Reshaping a minibinder for a bacterial pleckstrin homology protein

A tryptophan in a loop marks one edge of this binding site, which mixes hydrophobic and charged side chains across helix, strand and loop. The target is a bacterial pleckstrin homology domain-containing protein from Ammoniphilus sp. CFH 90114.

Target sequence: MSLQISLHIQERLEKGKSAQLMQMEASSFFHYLEREMSCTDKVYISKKRMFFYCDQVRYDYKLNGNYIVREVDSKGWIEVCLYVKEFDISPTPGGIKIKLIMQRGTTKWQAQTILAYSL

The starting minibinder, 88 residues long: MNEKFTKEELKEIVERLEDLERVLERSGDDGVEHVLSRFRYLLRYLASYSEEYRRIFANIRGDATTKEELKKQLEKLKRLIRELIKKA

Folding the sequences together gives this model.
């Protein structure tokens, strides 16, 4: 426990706290999207946008200016990830790969993940 | 260790909280849980930094269920951080 807390503090000092705040933002988005994707086996991808269906309800994620917005059947609007310059989505076997290029002021950050379908 | 949050870093956290307040304002009711998750993450990040911070942020609640409750906790956290900025 204390060793991991100490290592986390050292990483924050080395990477800058601004960059860590952006990583936290990206991680929160990836986690939320993974939960919402758990009911689907197909994501439709276009430039700066993805959508999928869960029980015939459409979930839409798109880059809108400097943030990613999520809409559910054109309702349920949430800004799910701030500070985003690029939102790149590509298919993978059994899921998708997401890459974010993020910027706030002079601080830049890149985050990426692979999200797998549950079904 | 000899590192602390600088005044500028604390101001950035206040700006982050202000961004979360705007997200909360613009979202429907389903946004409360989403913003709460982001708030909790930030709260844990701050509270884990040192024993002093753990004590300072101990009374900030991470269990809001309405926009009004969450907004109150966001304001409370911002107030505490602004007091830290004055001391930095």
């Amino acid at each position: 426990m204390s060793l991991q807390i100490s290592l986390h503090i050292q990483e924050r000092l080395e990477k800058g706290k601004s960059a860590q705040l952006m990583q936290m933002e990206a991680s929160s988005f990836f986690h939320y999207l993974e939960r919402e994707m758990s009911c689907t086996d197909k994501v439709y991808i276009s430039k700066k946008r993805m959508f999928f269906y869960c029980d015939q309800v459409r979930y839409d994620y798109k880059l809108n200016g400097n943030y990613i917005v999520r809409e559910v059947d054109s309702k349920g609007w949430i800004e799910v990830c701030l500070y985003v310059k690029e939102f790149d989505i590509s298919p993978t076997p059994g899921g998708i790969k997401i890459k974010l290029i993020m910027q706030r002021g002079t601080t830049k950050w890149q985050a990426q993940t692979i999200l797998a379908y549950s079904l | 260790m000899n590192e602390k949050f600088t005044k500028e870093e604390l101001k950035e956290i206040v700006e982050r909280l202000e961004d979360l307040e705007r997200v909360l304002e613009r979202s429907g009711d389903d946004g409360v849980e989403h913003v709460l998750s982001r708030f909790r993450y930030l709260l844990r990040y701050l509270a884990s930094y040192s024993e002093e911070y753990r004590r300072i942020f101990a009374n900030i609640r991470g269990d809001a269920t309405t926009k009004e409750e969450l907004k109150k906790q966001l304001e409370k956290l911002k107030r505490l951080i602004r007091e830290l900025i004055k001391k930095a």

All structures and shifts in binding described here are computed, and none has been checked by experiment. Each round alters the baseline, meaning the best design so far.

What happens with S27L, at a binder loop serine that only grazes target W77 and I78? The variant is a far poorer predicted binder. No reliable bound arrangement emerges, perhaps because this loop cannot take a larger side chain without shifting.

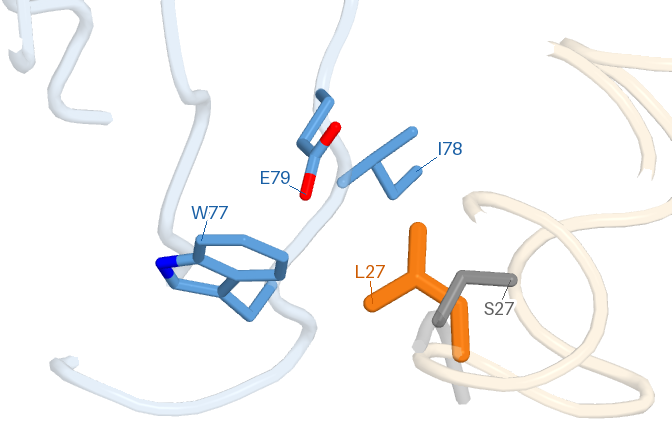
S27L overlaid on the baseline pose near target W77, I78 and E79, with the old side chain gray, the new one orange and target residues blue. Dashes in these pictures mark polar contacts in a single prediction; the discussion ignores those that don't recur across predictions.

How do D19K, R38V and Y45F fare together? Binder D19 lies against target L82 and hydrogen-bonds to Y83, R38 engages target E25 and the E79 backbone, and Y45 covers target L21 and M24. The trio underperforms badly in silico and cannot be placed with confidence. Lost polar bonds are a plausible cause, though no single change can be blamed.

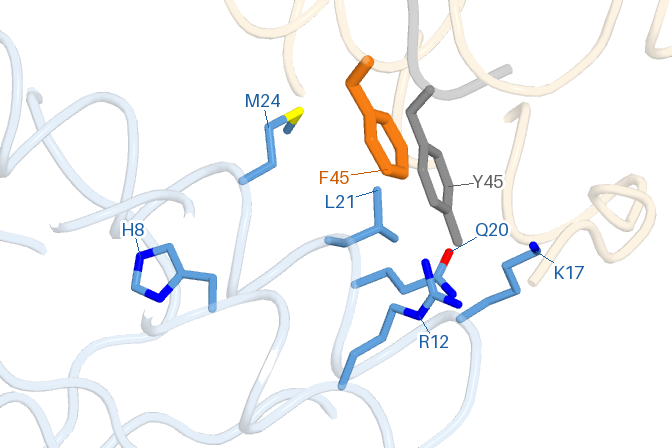
Y45F beside target K17, Q20, L21 and M24.

What about L42V, where the binder's second helix lightly brushes target L21 and M24? It is computed to be unfavorable. Valine skims only M24, and binder E12 also loses contact with L21. The longer leucine may help seat the helices.

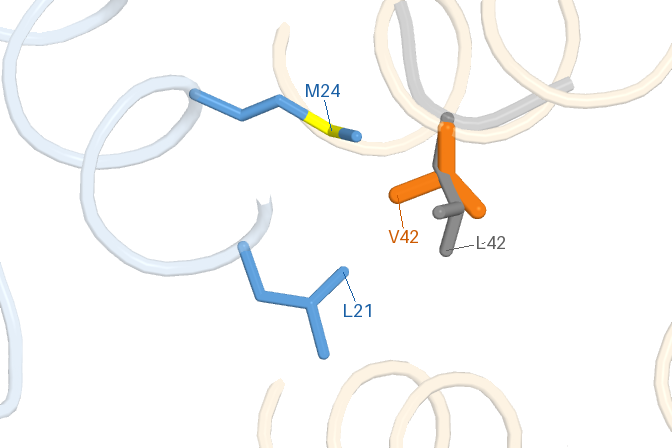
L42V with target L21 and M24.

Does length matter in D19E, at the first-helix aspartate facing target L82 and Y83? This is a much poorer predicted binder, with no dependable pose. Since the charge is unchanged, the hydrogen bond to Y83 may require aspartate's shorter reach.

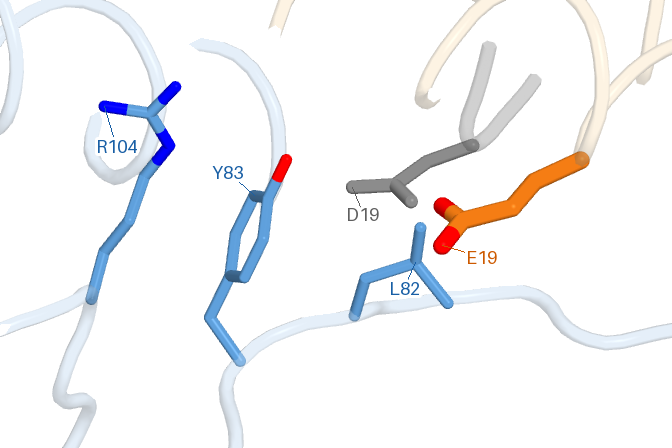
D19E beside target L82, Y83 and R104.

What comes of R26T, replacing an arginine that rests on target W77 and forms a salt bridge with E79? It strongly underperforms in silico. Threonine hardly reaches either partner, which probably explains the drop. Elsewhere, binder R38 gains target V80 while binder Y41 leaves target M24.

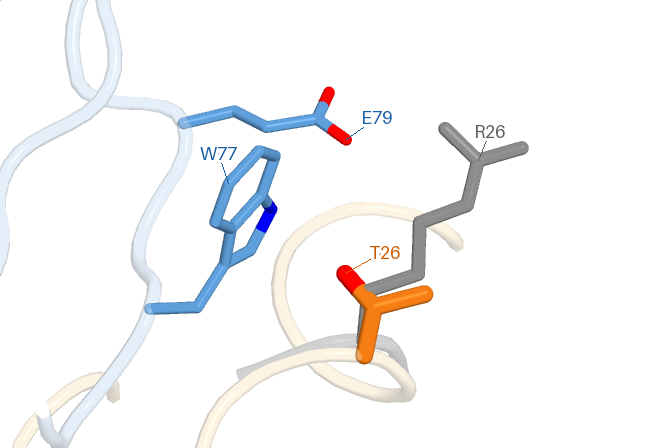
R26T with target W77 and E79.

How does a round of I13F, Y41L and K71Q turn out? Binder I13 just reaches target L21, Y41 rests on target M24, and K71 has no lasting target contact. The result is a better predicted binder and becomes the baseline. F13 lies against target K17 and L21, L41 keeps M24, and Q71 stays clear. Binder E12 and R16 gain hydrogen bonds to target R104 and Y83, although binder E9 loses its salt bridge to K17. The phenyl ring may fill the interface better, but its share is not isolated.

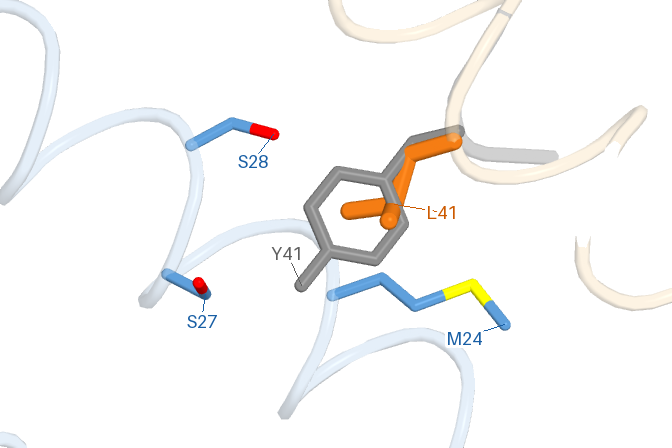
Y41L near target M24, S27 and S28.

What does E33Q do, given the glutamate's salt bridge to target R35? Predicted binding is about the same, so the baseline stays. Glutamine makes no steady contact, suggesting that this bridge adds little, as is common when water competes for the charges.

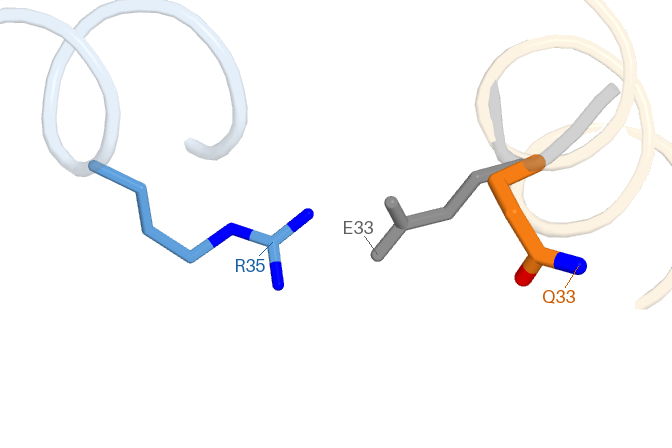
E33Q with target R35.

What follows from V23K, G28L and L41W? Binder V23 nestles against target E79 and L82, G28 skims target W77, and L41 meets target M24. The set is computed to be highly unfavorable, leaving the binder's placement uncertain. Each change adds bulk, so crowding is a possible cause.

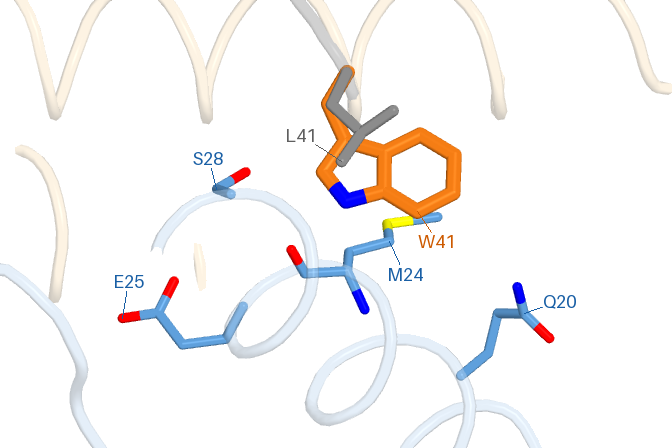
L41W overlaid on the baseline pose near target Q20, M24, E25 and S28.

And G28L alone, at the loop glycine beside target W77? It performs on a par in silico and is not kept. Leucine meets target G76 and W77 and makes a backbone hydrogen bond with W77, to no evident benefit. The previous round's loss therefore probably involves V23K or L41W.

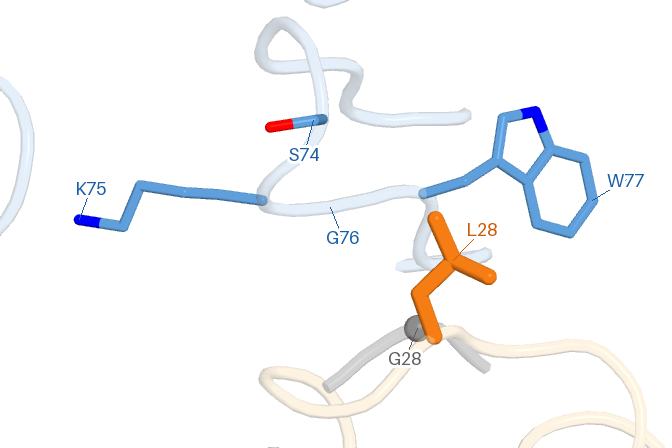
G28L beside target S74, K75, G76 and W77.

How does V23M fare, where valine sits against target E79 and L82? It is a far poorer predicted binder, and no convincing complex forms. Methionine is also hydrophobic, so the spot seems to need a compact side chain.

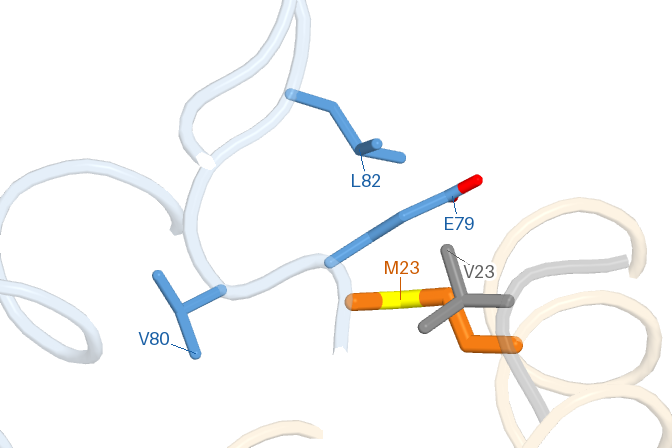
V23M with target E79, V80 and L82.

What is the effect of R16A, at an arginine that touches target L21, hydrogen-bonds to Y83 and pairs with E25? It outperforms the baseline in silico and is carried forward. Alanine retains only L21, while binder E12 gains contacts with target K17 and binder H34 trades target I78 for S28. A small residue may let the helices settle more comfortably, outweighing the lost bonds.

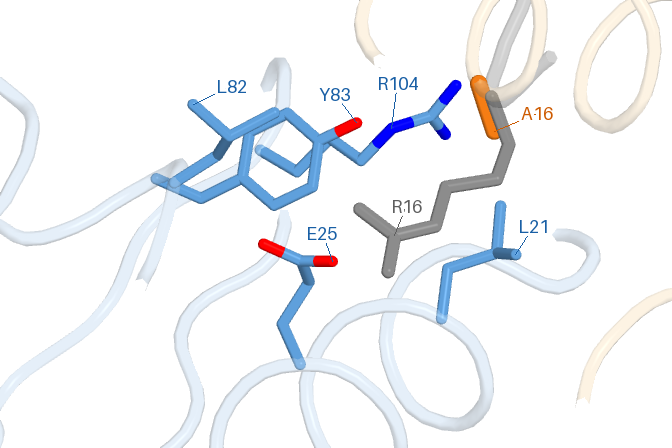
R16A among target L21, E25, L82, Y83 and R104.

What about Y45P, where tyrosine hydrogen-bonds to target K17 and leans on Q20 and M24? The change is computed to be unfavorable. Proline holds no steady contact, and binder E12 loses hydrogen bonds to target K17 and S18. Besides removing the ring, proline probably distorts the second helix.

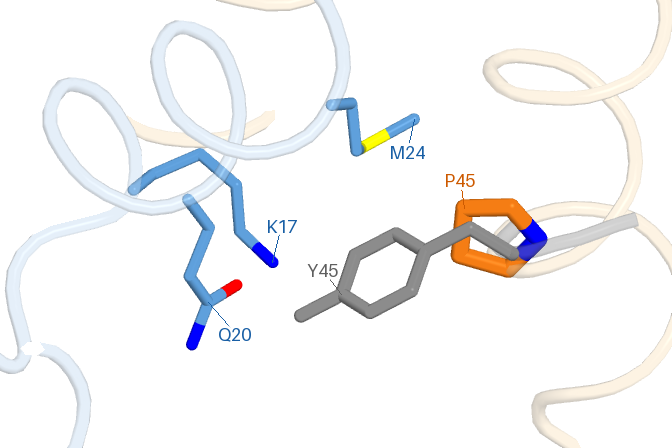
Y45P near target K17, Q20 and M24.

How do R26H, S27R and E33D combine? Binder R26 and E33 pair with target E79 and R35 respectively, while S27 brushes target W77 and I78. The variant underperforms by a wide margin in silico and has no trustworthy pose. Shortening position 26 and enlarging 27 echo earlier losses, though their effects cannot be separated here.

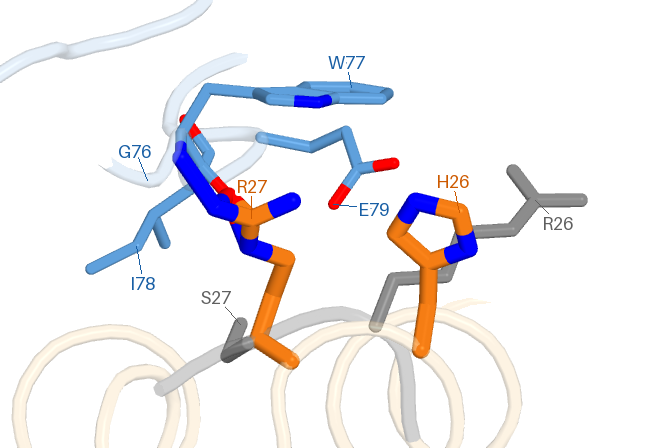
S27R and R26H beside target G76, W77, I78 and E79.

What happens when D30I replaces the salt-bridge partner of target R70? Predicted binding barely moves, and the baseline stands. Isoleucine settles against target G76 and I78, and binder S27 also closes on I78. The new packing may offset the lost charge pair.

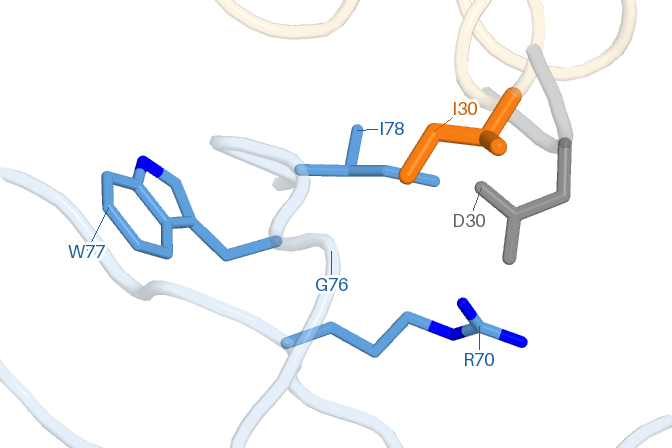
D30I with target R70, G76, W77 and I78.

Where do F13Y, E15Q and D19V lead? Binder F13 covers target K17 and L21, E15 pairs with target R104, and D19 meets target L82 and Y83. Together the changes are computed to be very unfavorable, with no reliable docking. Losing D19 is a reasonable suspect, given D19E, but the other two may contribute.

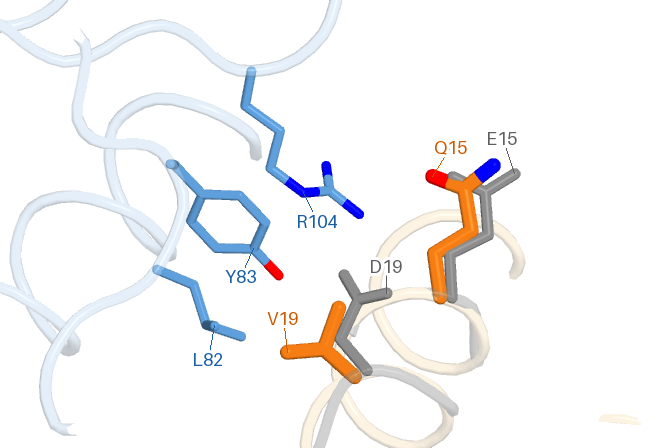
D19V and E15Q overlaid on the baseline pose near target L82, Y83 and R104.

What of F5M, S27L and D30E? Binder F5 rests on target K17, S27 grazes target W77 and I78, and D30 pairs with target R70. This round gives a much poorer predicted binder. M5 keeps K17, L27 presses on I78 and E30 loses R70, while binder H34 and R38 leave target S28. Leucine may displace the binder, consistent with its result alone.

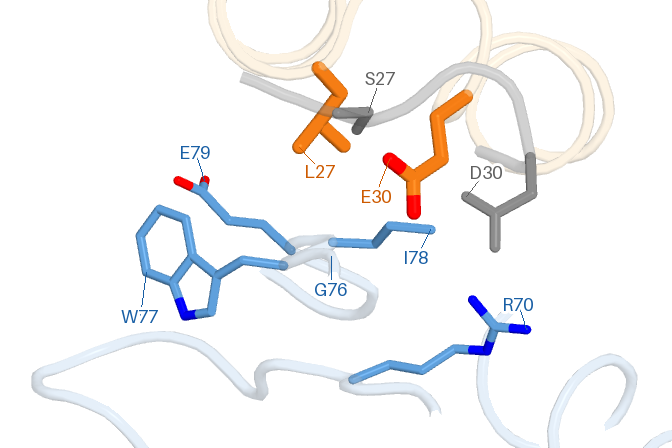
S27L and D30E near target R70, W77 and I78.

How does E12M fare, when the glutamate touches target G16, hydrogen-bonds to K17 and S18, and pairs with R104? It is computed to be roughly neutral and is not adopted. Methionine lies along target K17, S18 and L21 and keeps a backbone hydrogen bond to R104, while binder E9 regains its bridge to K17. These contacts apparently compensate for the lost polar ones.

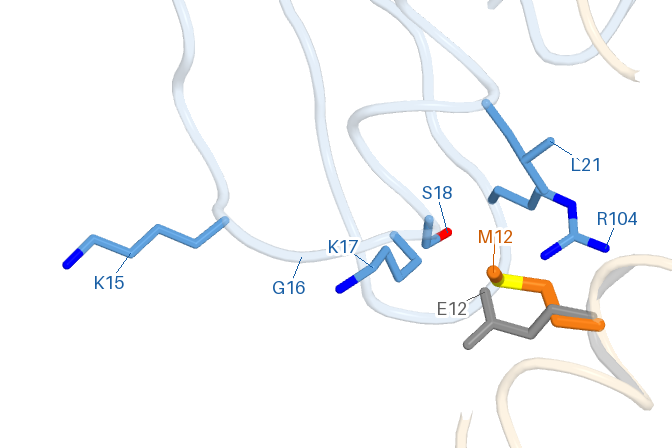
E12M among target G16, K17, S18, L21 and R104.

What results from E12R, E33D and R38Y? Binder E12 engages target G16 through S18 and R104, E33 pairs with target R35, and R38 contacts target E25, S28, E79 and V80. The combination underperforms severely in silico, and its pose is unresolved. Arginine could be repelled by K17 and R104, and tyrosine cannot form the bridge to E25, but neither effect is tested alone.

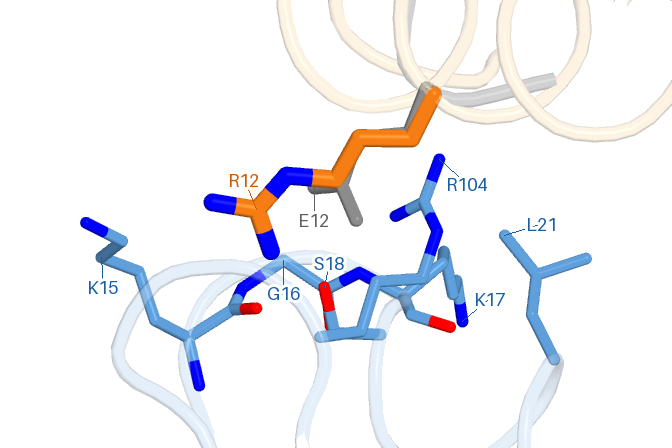
E12R overlaid on the baseline pose near target K15, K17, S18 and R104.

The best design overall carries I13F, R16A, Y41L and K71Q. It is a far better predicted binder than the start, with a confidently modelled interface.

Its sequence: MNEKFTKEELKEFVEALEDLERVLERSGDDGVEHVLSRFRLLLRYLASYSEEYRRIFANIRGDATTKEELQKQLEKLKRLIRELIKKA

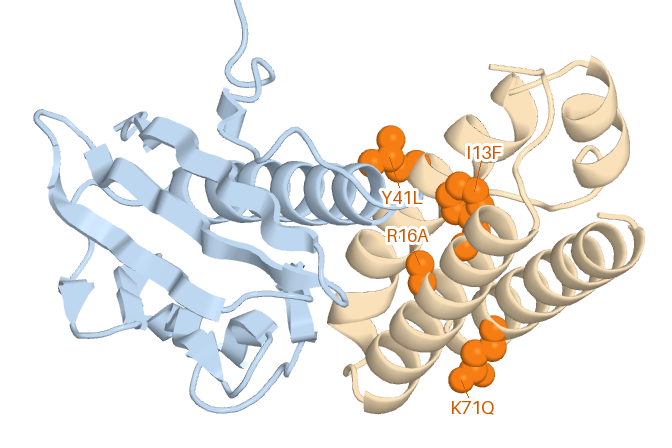
The final complex, with the target pale blue, the binder pale orange and side chains that differ from the start as orange spheres.

On the binder's first helix, the predictions favor a close fit: a small residue at 16 against target L21, a short aspartate at 19 for target Y83, a compact valine at 23 against target L82, and a long, positive arginine at 26 for target E79. They also favor hydrophobic cover for target L21 and M24, supplied by binder F13, L41 and Y45 with L42 alongside, although F13 and L41 were introduced only together. Binder R38 appears worth keeping for target E25, on evidence from combined changes alone.

Binder positions 12, 28, 30 and 33 each tolerate a different chemistry without predicted gain. The predictions argue against bulk at 23 or 27, extra length at 19, shorter side chains at 26 or 42, and proline at 45.